Student: The target is a phage tail assembly protein from Rhizobium leguminosarum: MITYQLSKPVEHGGHTYQNLSFRAPETGDLIAAEQFKGQISQTVAMLAMMSDVPLPAFKRVPLRELYQIMELTKDFLGNALATTGD

The starting antibody Fv, numbered sequentially along VH and VL, is: VH: QVQLVQSGAEVKKPGASVKVSCKASGYDFKYAFIHWVRQAPGQGLEWMGTINILLDLTNYAQKFQGRVSMTRDTSTSTVYMELSSLRYEDTAVYYCARSGPYEDDDGTVNANDALDYWGQGTLVTVSS VL: QSVLTQPASVSGSPGQSITISCTGTSSDVEDMDTVSWYQQHPGKAPKLMIYEVSERPSGVSSRFSGSKSGNTASLTISGLQAEDEADYYCFSWAKGNRAVFGGGTKLTVL

Modelled complex:
């Protein structure tokens, strides 16, 4: 479990998101991510699923904080996205 | 101000290898992707593969699997593409191009996978 | 066997509108949701004109627009100008995180 606190809350669908918790990705997350065509789209979708944040809400995270989240979660993402062993 | 600057033209013999560099500036290099796209004389664009810089993960087009290697050096913001066992049909201009998340006008993340900035191209000629 | 099919050439006169098609011929690209379009003048690197089917990057003229219907994406150029004469490529992501360009379309402005 990796945690990240957003500098400002994100509001979506009557919910507020500020303290994000990223679990390790599971096989179901990888399968769901395949509906997204393209590596960046899959990465953002994976992070949204790992944190249980709706994708539209997750896209409201500022770019600089997305970079910080990617850095913090890179071992989770690397393990998940290296499924072919390449 | 995003800029991708590639190494100069190369002339190689069949069977040799070539290594093309692509130096990036004007953005957070580590959090984007670099693609390699080639174009033979008078022909269309051909996607060769992608390197995820942060994760050091590569994804190659099937045609080039086993002959292409993409690597990066984050300390110099540079990506390398190496193509081995060169043939005459590998004569082409080789482009690097960036994709990456960027900020939309409203401050939200745009996570599209388009190739938004391109290097100037590197001519590789395979000749005996 | 091209996965994305484009006409080899199209032509139009200055001021007219023209449309370039890009059709996915494989289930690997069946929904065409990730299509982008690139303009290339001779001797130059390609330039991104449209992404995600219909979105226009900052700095690209509003004369360029994109759409799709079924498995066919379209690039439309209105108010055709001489500088629009170039090669145009569609590009799409496919299953297995692989990408493909269409064969390209030469636009001639007469």
């Amino acid at each position: 479990m990796i945690t990240y606190q957003l500098s400002k809350p994100v509001e979506h669908g009557g919910h507020t998101y500020q303290n994000l918790s990223f679990r390790a990705p599971e096989t179901g997350d990888l399968i769901a991510a395949e509906q997204f065509k393209g590596q960046i789209s899959q990465t953002v979708a994976m992070l949204a699923m790992m944190s249980d944040v709706p994708l539209p809400a997750f896209k409201r995270v500022p770019l600089r904080e997305l970079y910080q989240i990617m850095e913090l979660t890179k071992d989770f993402l690397g393990n998940a996205l290296a499924t072919t062993g390449d | 101000q995003v800029q991708l600057v590639q190494s100069g033209a190369e002339v190689k013999k069949p069977g040799a290898s070539v290594k093309v560099s692509c130096k990036a500036s004007g953005y957070d290099f580590k959090y984007a992707f670099i693609h390699w796209v080639r174009q033979a004389p008078g022909q269309g664009l051909e996607w060769m593969g992608t390197i995820n810089i942060l994760l050091d993960l590569t994804n190659y087009a099937q045609k080039f699997q086993g002959r292409v290697s993409m690597t990066r050096d984050t300390s110099t913001s540079t990506v390398y593409m190496e193509l081995s066992s060169l043939r005459y049909e590998d004569t082409a201009v080789y482009y690097c191009a960036r994709s990456g998340p960027y900020e939309d006008d409203d401050g939200t993340v745009n996570a599209n996978d388009a190739l938004d900035y391109w290097g100037q191209g590197t001519l590789v000629t395979v000749s005996s | 066997q091209s996965v994305l099919t484009q006409p080899a050439s199209v032509s139009g006169s200055p001021g007219q509108s023209i449309t370039i098609s890009c059709t996915g011929t494989s289930s690997d690209v069946e929904d065409m949701d990730t299509v982008s379009w690139y303009q290339q003048h001779p001797g130059k690197a390609p330039k991104l004109m449209i992404y995600e089917v219909s979105e226009r990057p900052s700095g690209v003229s509003s004369r360029f627009s994109g759409s799709k219907s079924g498995n066919t994406a379209s690039l439309t150029i209105s108010g055709l100008q001489a500088e629009d004469e170039a090669d145009y490529y569609c590009f799409s992501w496919a299953k297995g995180n692989r990408a493909v360009f269409g064969g390209g379309t030469k636009l001639t402005v007469l």

Tutor: Every structure and outcome we discuss is a computational prediction, not a measurement.

Student: The first step is VH Y31→N. The tyrosine, in CDR-H1, lies against target Y67 and M70 and hydrogen-bonds to E71. What happens?

Tutor: This is expected to reduce affinity sharply, and no reliable bound structure emerges. Asparagine is probably too short to replace the ring and its hydroxyl. The parent sequence, our best design so far, stays unchanged.

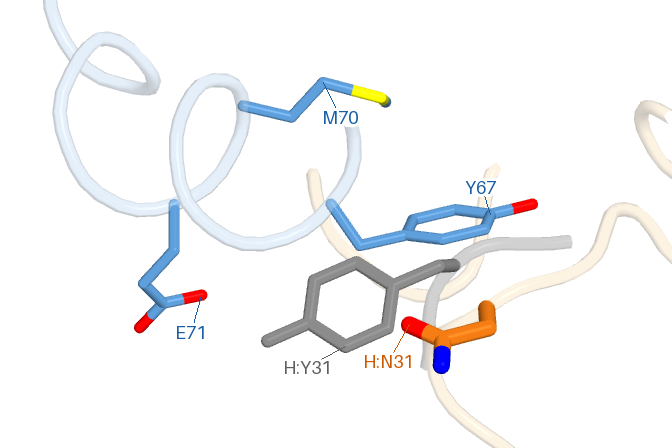
VH Y31→N, old side chain gray and new orange, with target Y67, M70 and E71 in blue. Here and below, any dashes link polar atoms that lie close in one sampled model; only those that persist from model to model count as bonds in the text.

Student: What about VH N59→Y in CDR-H2, where asparagine only grazes target Q39?

Tutor: It is predicted to be tolerated, without benefit, and is not kept. Tyrosine meets target Q39 and G85 and hydrogen-bonds to the L81 backbone, so added contacts alone do not ensure a gain.

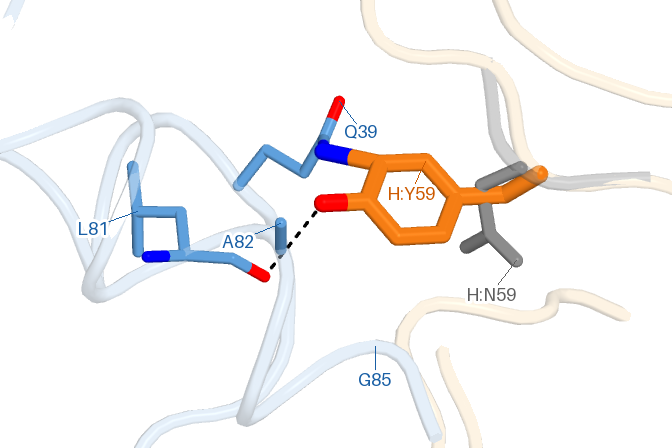
VH N59→Y with target Q39, L81, A82 and G85.

Student: Suppose VH Y31→V accompanies VH P101→V. Y31 touches target Y67, M70 and E71, while the CDR-H3 proline rests on I40, L63 and L66.

Tutor: That variant is expected to be a much weaker binder, and its placement is uncertain. Valine may fit either hydrophobic patch poorly, but the two effects cannot be separated.

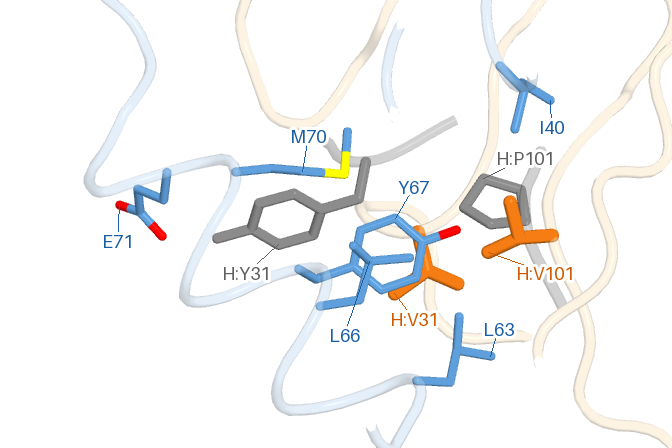
VH Y31→V and P101→V with target I40, L63, L66, Y67, M70 and E71.

Student: How about VH L54→D with VH D113→A? L54, in CDR-H2, contacts target M70 and K74. D113, in CDR-H3, hydrogen-bonds to the target backbone at Q39, I40 and S41, and to the S41 side chain.

Tutor: The pair is predicted to be severely damaging, leaving no dependable pose. Alanine cannot make those side-chain hydrogen bonds, and aspartate puts a charge beside methionine. Either could be responsible.

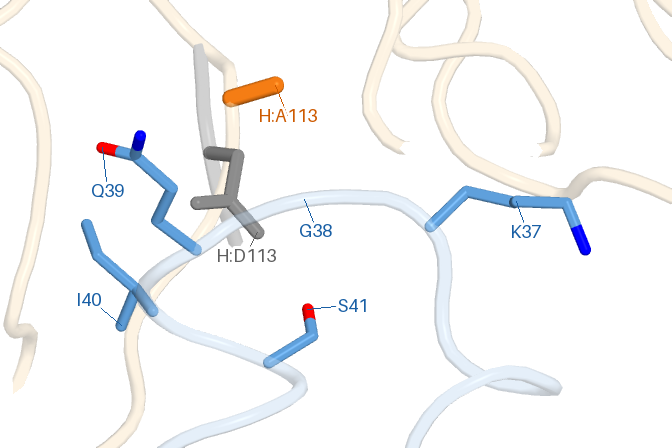
VH D113→A, overlaid on the parent's pose, with target K37 through S41.

Student: And VH V109→W? This CDR-H3 valine sits against target K59, L63 and L66, sharing a backbone hydrogen bond with K59.

Tutor: The variant is predicted to bind far more weakly and cannot be placed with confidence. The bulky indole may push the two backbones apart.

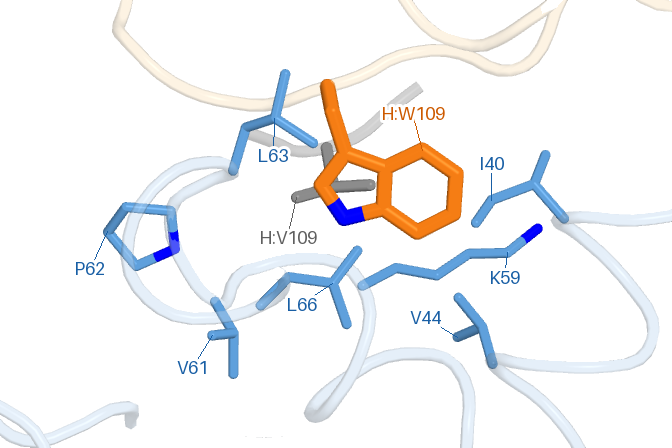
VH V109→W with target V44, K59, L63 and L66.

Student: What does VH P101→I do alone, where proline meets target I40, L63 and L66?

Tutor: It is expected to reduce affinity greatly, with no trustworthy complex to inspect. Hydrophobicity seems insufficient here, and branching close to the backbone may distort the loop.

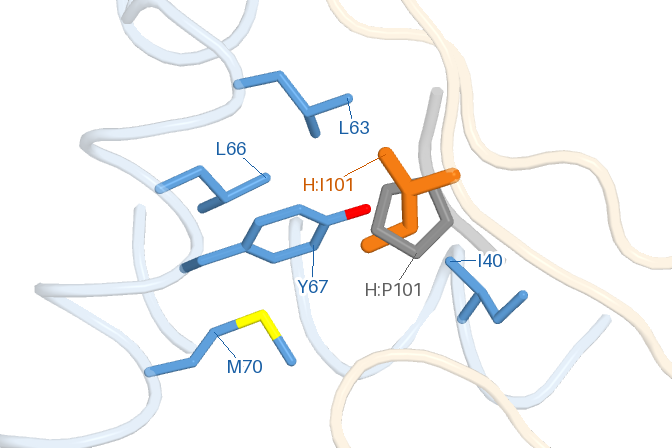
VH P101→I with target I40, L63, L66, Y67 and M70.

Student: Next, VH Y31→V comes with VH L55→I. Y31 engages target Y67, M70 and E71, and L55, in CDR-H2, lies along K74, L77 and G78.

Tutor: A weaker binder is expected. V31 retains only target Y67, which VH D28 stops touching, while I55 trades target L77 for L81. Losing the tyrosine's packing and hydrogen bond is a plausible cause, though isoleucine may contribute.

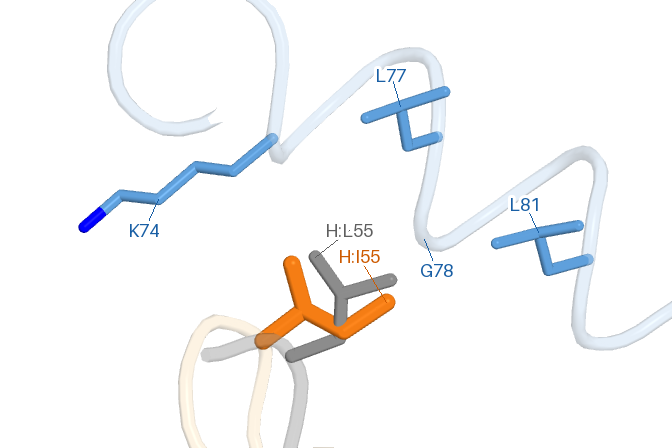
VH L55→I with target K74, L77, G78 and L81.

Student: What of VH P101→M with VH N112→F? Proline contacts target I40, L63 and L66, and N112, in the same loop, just brushes I40.

Tutor: Together they are predicted to be highly damaging, and the binding geometry is unresolved. Flexible methionine might loosen the loop, or phenylalanine might crowd it.

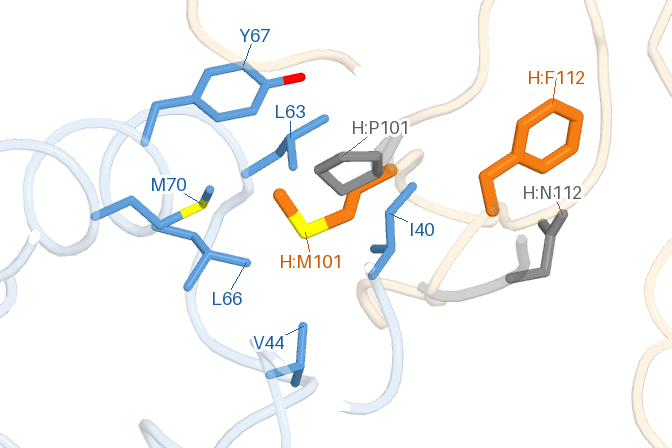
VH P101→M and N112→F with target I40, V44, L63 and L66.

Student: In CDR-L1, VL D28 hardly reaches target K37. How does VL D28→T fare?

Tutor: Predicted affinity is essentially unchanged, so the parent sequence stands. Threonine has no stable target contact and, despite some shifts in CDR-H3 contacts, the position appears peripheral.

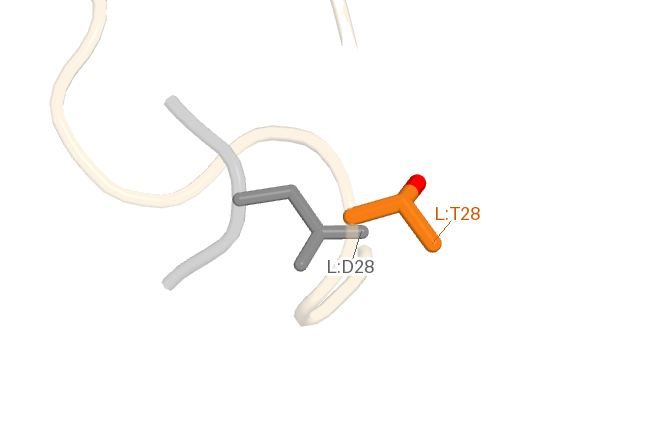
VL D28→T, with no target residue near enough to draw.

Student: And VH Y102→L, where the CDR-H3 tyrosine only skims target L63?

Tutor: This substitution is predicted to be tolerated but offers no gain and is left behind. Leucine makes no lasting target contact, and the ring probably contributes little to the interface.

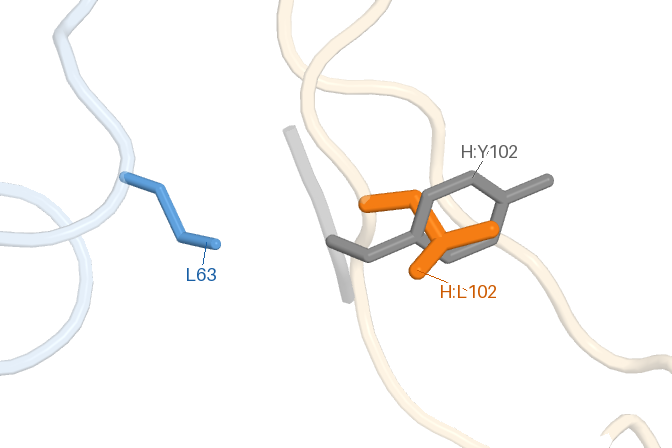
VH Y102→L with target L63.

Student: Consider VH L54→V with VH A111→L. L54 touches target M70 and K74. A111, in CDR-H3, touches target V44 and hydrogen-bonds through its backbone to S41.

Tutor: This combination is predicted to bind more weakly, without a well-defined pose. Valine may fall short of the target helix, or leucine may crowd the loop. This step cannot distinguish them.

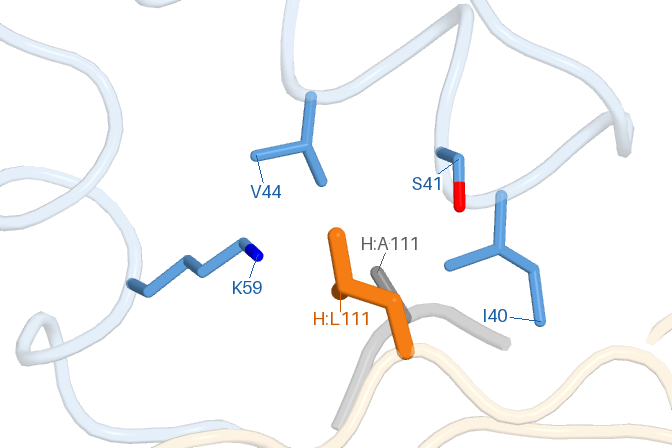
VH A111→L with target I40, S41, V44 and K59.

Student: What about VH P101→F, at the proline beside target I40, L63 and L66?

Tutor: It is expected to enhance affinity and enters the parent sequence. Phenylalanine keeps those contacts and adds target V44, Y67 and M70, while VH E103 gains a hydrogen bond to the target L63 backbone. A flat ring apparently spans this hydrophobic surface between helices in a way that branched isoleucine cannot.

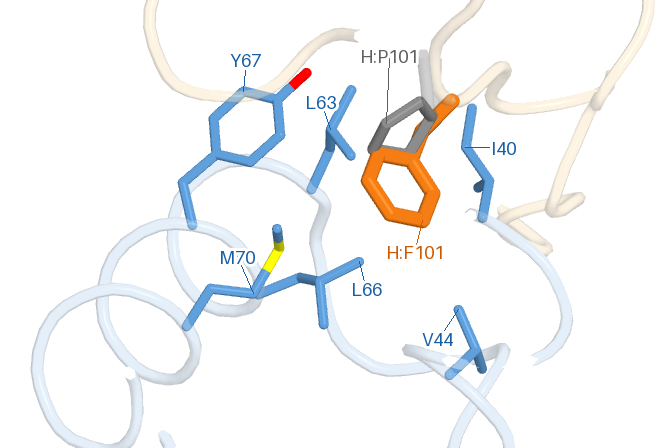
VH P101→F with target I40, V44, L63, L66, Y67 and M70.

Student: VL N97, in CDR-L3, hydrogen-bonds to target Q42. What follows from VL N97→Q?

Tutor: The variant is predicted to bind about as tightly, so asparagine stays. Glutamine hydrogen-bonds to the target backbone at F36, G38 and Q39 but loses the bond to Q42. The contacts do not readily explain the even result.

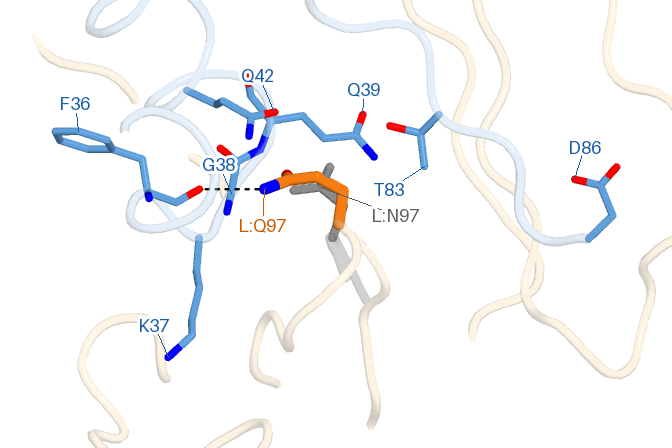
VL N97→Q with target F36, G38, Q39 and Q42.

Student: And VH L54→F, where leucine leans on target M70 and K74?

Tutor: This is expected to be a stronger binder and becomes the parent sequence. F54 holds both contacts and adds target E71, and VH Y31 now packs against M70 and E71 too. The broader ring probably covers the helix more fully, consistent with the poorer predictions for pairs containing valine or aspartate here.

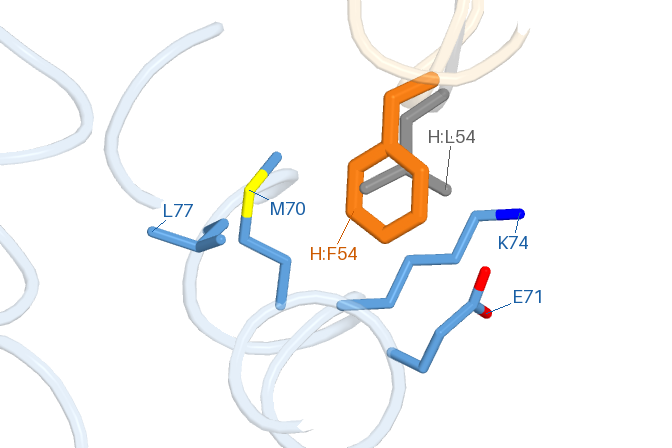
VH L54→F with target M70, E71, K74 and L77.

Student: VL T34, in CDR-L1, rests against target K37. Does VL T34→V matter?

Tutor: Little change in affinity is expected, and threonine is retained. The similarly shaped valine touches the same lysine, suggesting that the hydroxyl is dispensable.

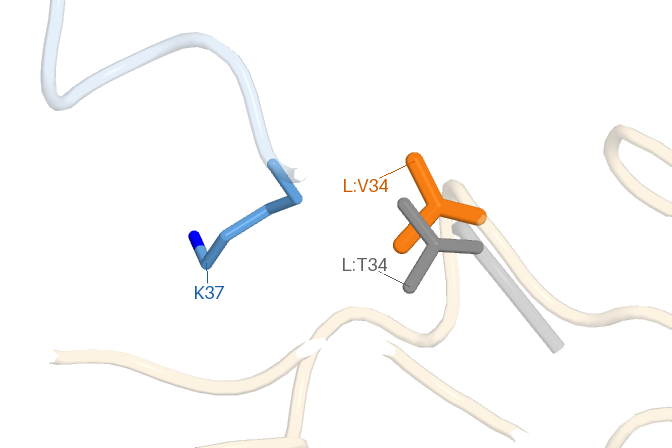
VL T34→V with target K37.

Student: How about VH L55→Y with VH A111→L? L55 now contacts target L77, G78 and L81, and A111 contacts I40 and S41.

Tutor: The pair is predicted to be advantageous, and both join the parent sequence. Y55 keeps its neighbors and adds target K74. L111 lies against target S41, V44 and K59, with a backbone hydrogen bond to S41. Larger side chains may fill spare room at both sites, though neither earns separate credit. Leucine at 111 is evidently acceptable in this setting, despite its earlier showing alongside V54.

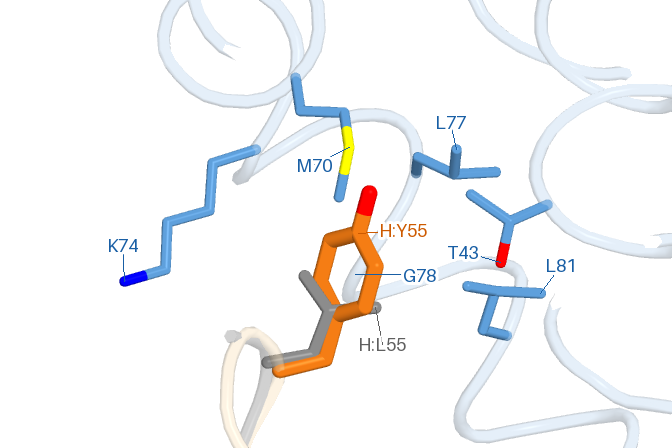
VH L55→Y with target K74, L77, G78 and L81.

Student: What about VH Y31→F with VH F101→W? Y31 touches target Y67, M70 and E71, hydrogen-bonding to E71. F101 contacts target I40, T43, V44, L63, L66, Y67 and M70.

Tutor: This variant is predicted to bind much more weakly. Both rings keep the same neighbors, but F31 cannot make the hydrogen bond, and VH D113 loses its bond to the target S41 backbone. The missing hydroxyl, crowding by tryptophan, or both may be responsible.

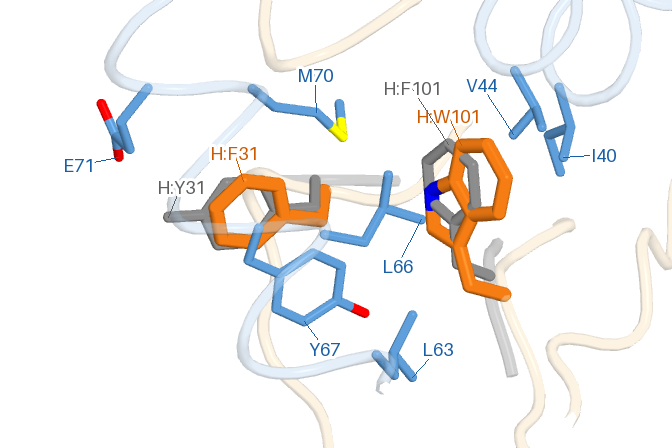
VH Y31→F and F101→W with target I40, V44, L63, L66, Y67, M70 and E71.

Student: Which design comes out best overall?

Tutor: The one carrying VH L54→F, L55→Y, P101→F and A111→L, which is expected to be a far stronger binder than the start: VH: QVQLVQSGAEVKKPGASVKVSCKASGYDFKYAFIHWVRQAPGQGLEWMGTINIFYDLTNYAQKFQGRVSMTRDTSTSTVYMELSSLRYEDTAVYYCARSGFYEDDDGTVNLNDALDYWGQGTLVTVSS VL: QSVLTQPASVSGSPGQSITISCTGTSSDVEDMDTVSWYQQHPGKAPKLMIYEVSERPSGVSSRFSGSKSGNTASLTISGLQAEDEADYYCFSWAKGNRAVFGGGTKLTVL

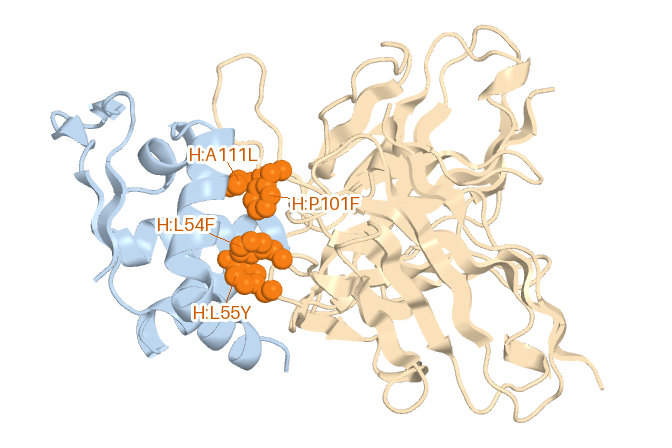
The whole final complex, target pale blue and binder pale orange, with substituted side chains as orange spheres.

Student: What does this target want from a binder?

Tutor: The predictions favor well-fitted rings against its helices: phenylalanine at VH 101 on the hydrophobic surface around target I40, L63, L66 and M70, and phenylalanine at VH 54 over target M70, E71 and K74. Tyrosine at VH 55 and leucine at VH 111 are favored as a pair.

They also favor keeping VH Y31 for its packing and bond to target E71, a compact VH V109 beside target K59, and probably VH D113 for its bonds to target Q39 through S41. They argue against small residues at VH 31, isoleucine at VH 101 and tryptophan at VH 109. Valine, methionine or tryptophan at VH 101 and aspartate or valine at VH 54 are suspect, though seen only in pairs. Extra hydrogen bonds from VH 59 or VL 97 bring no predicted gain.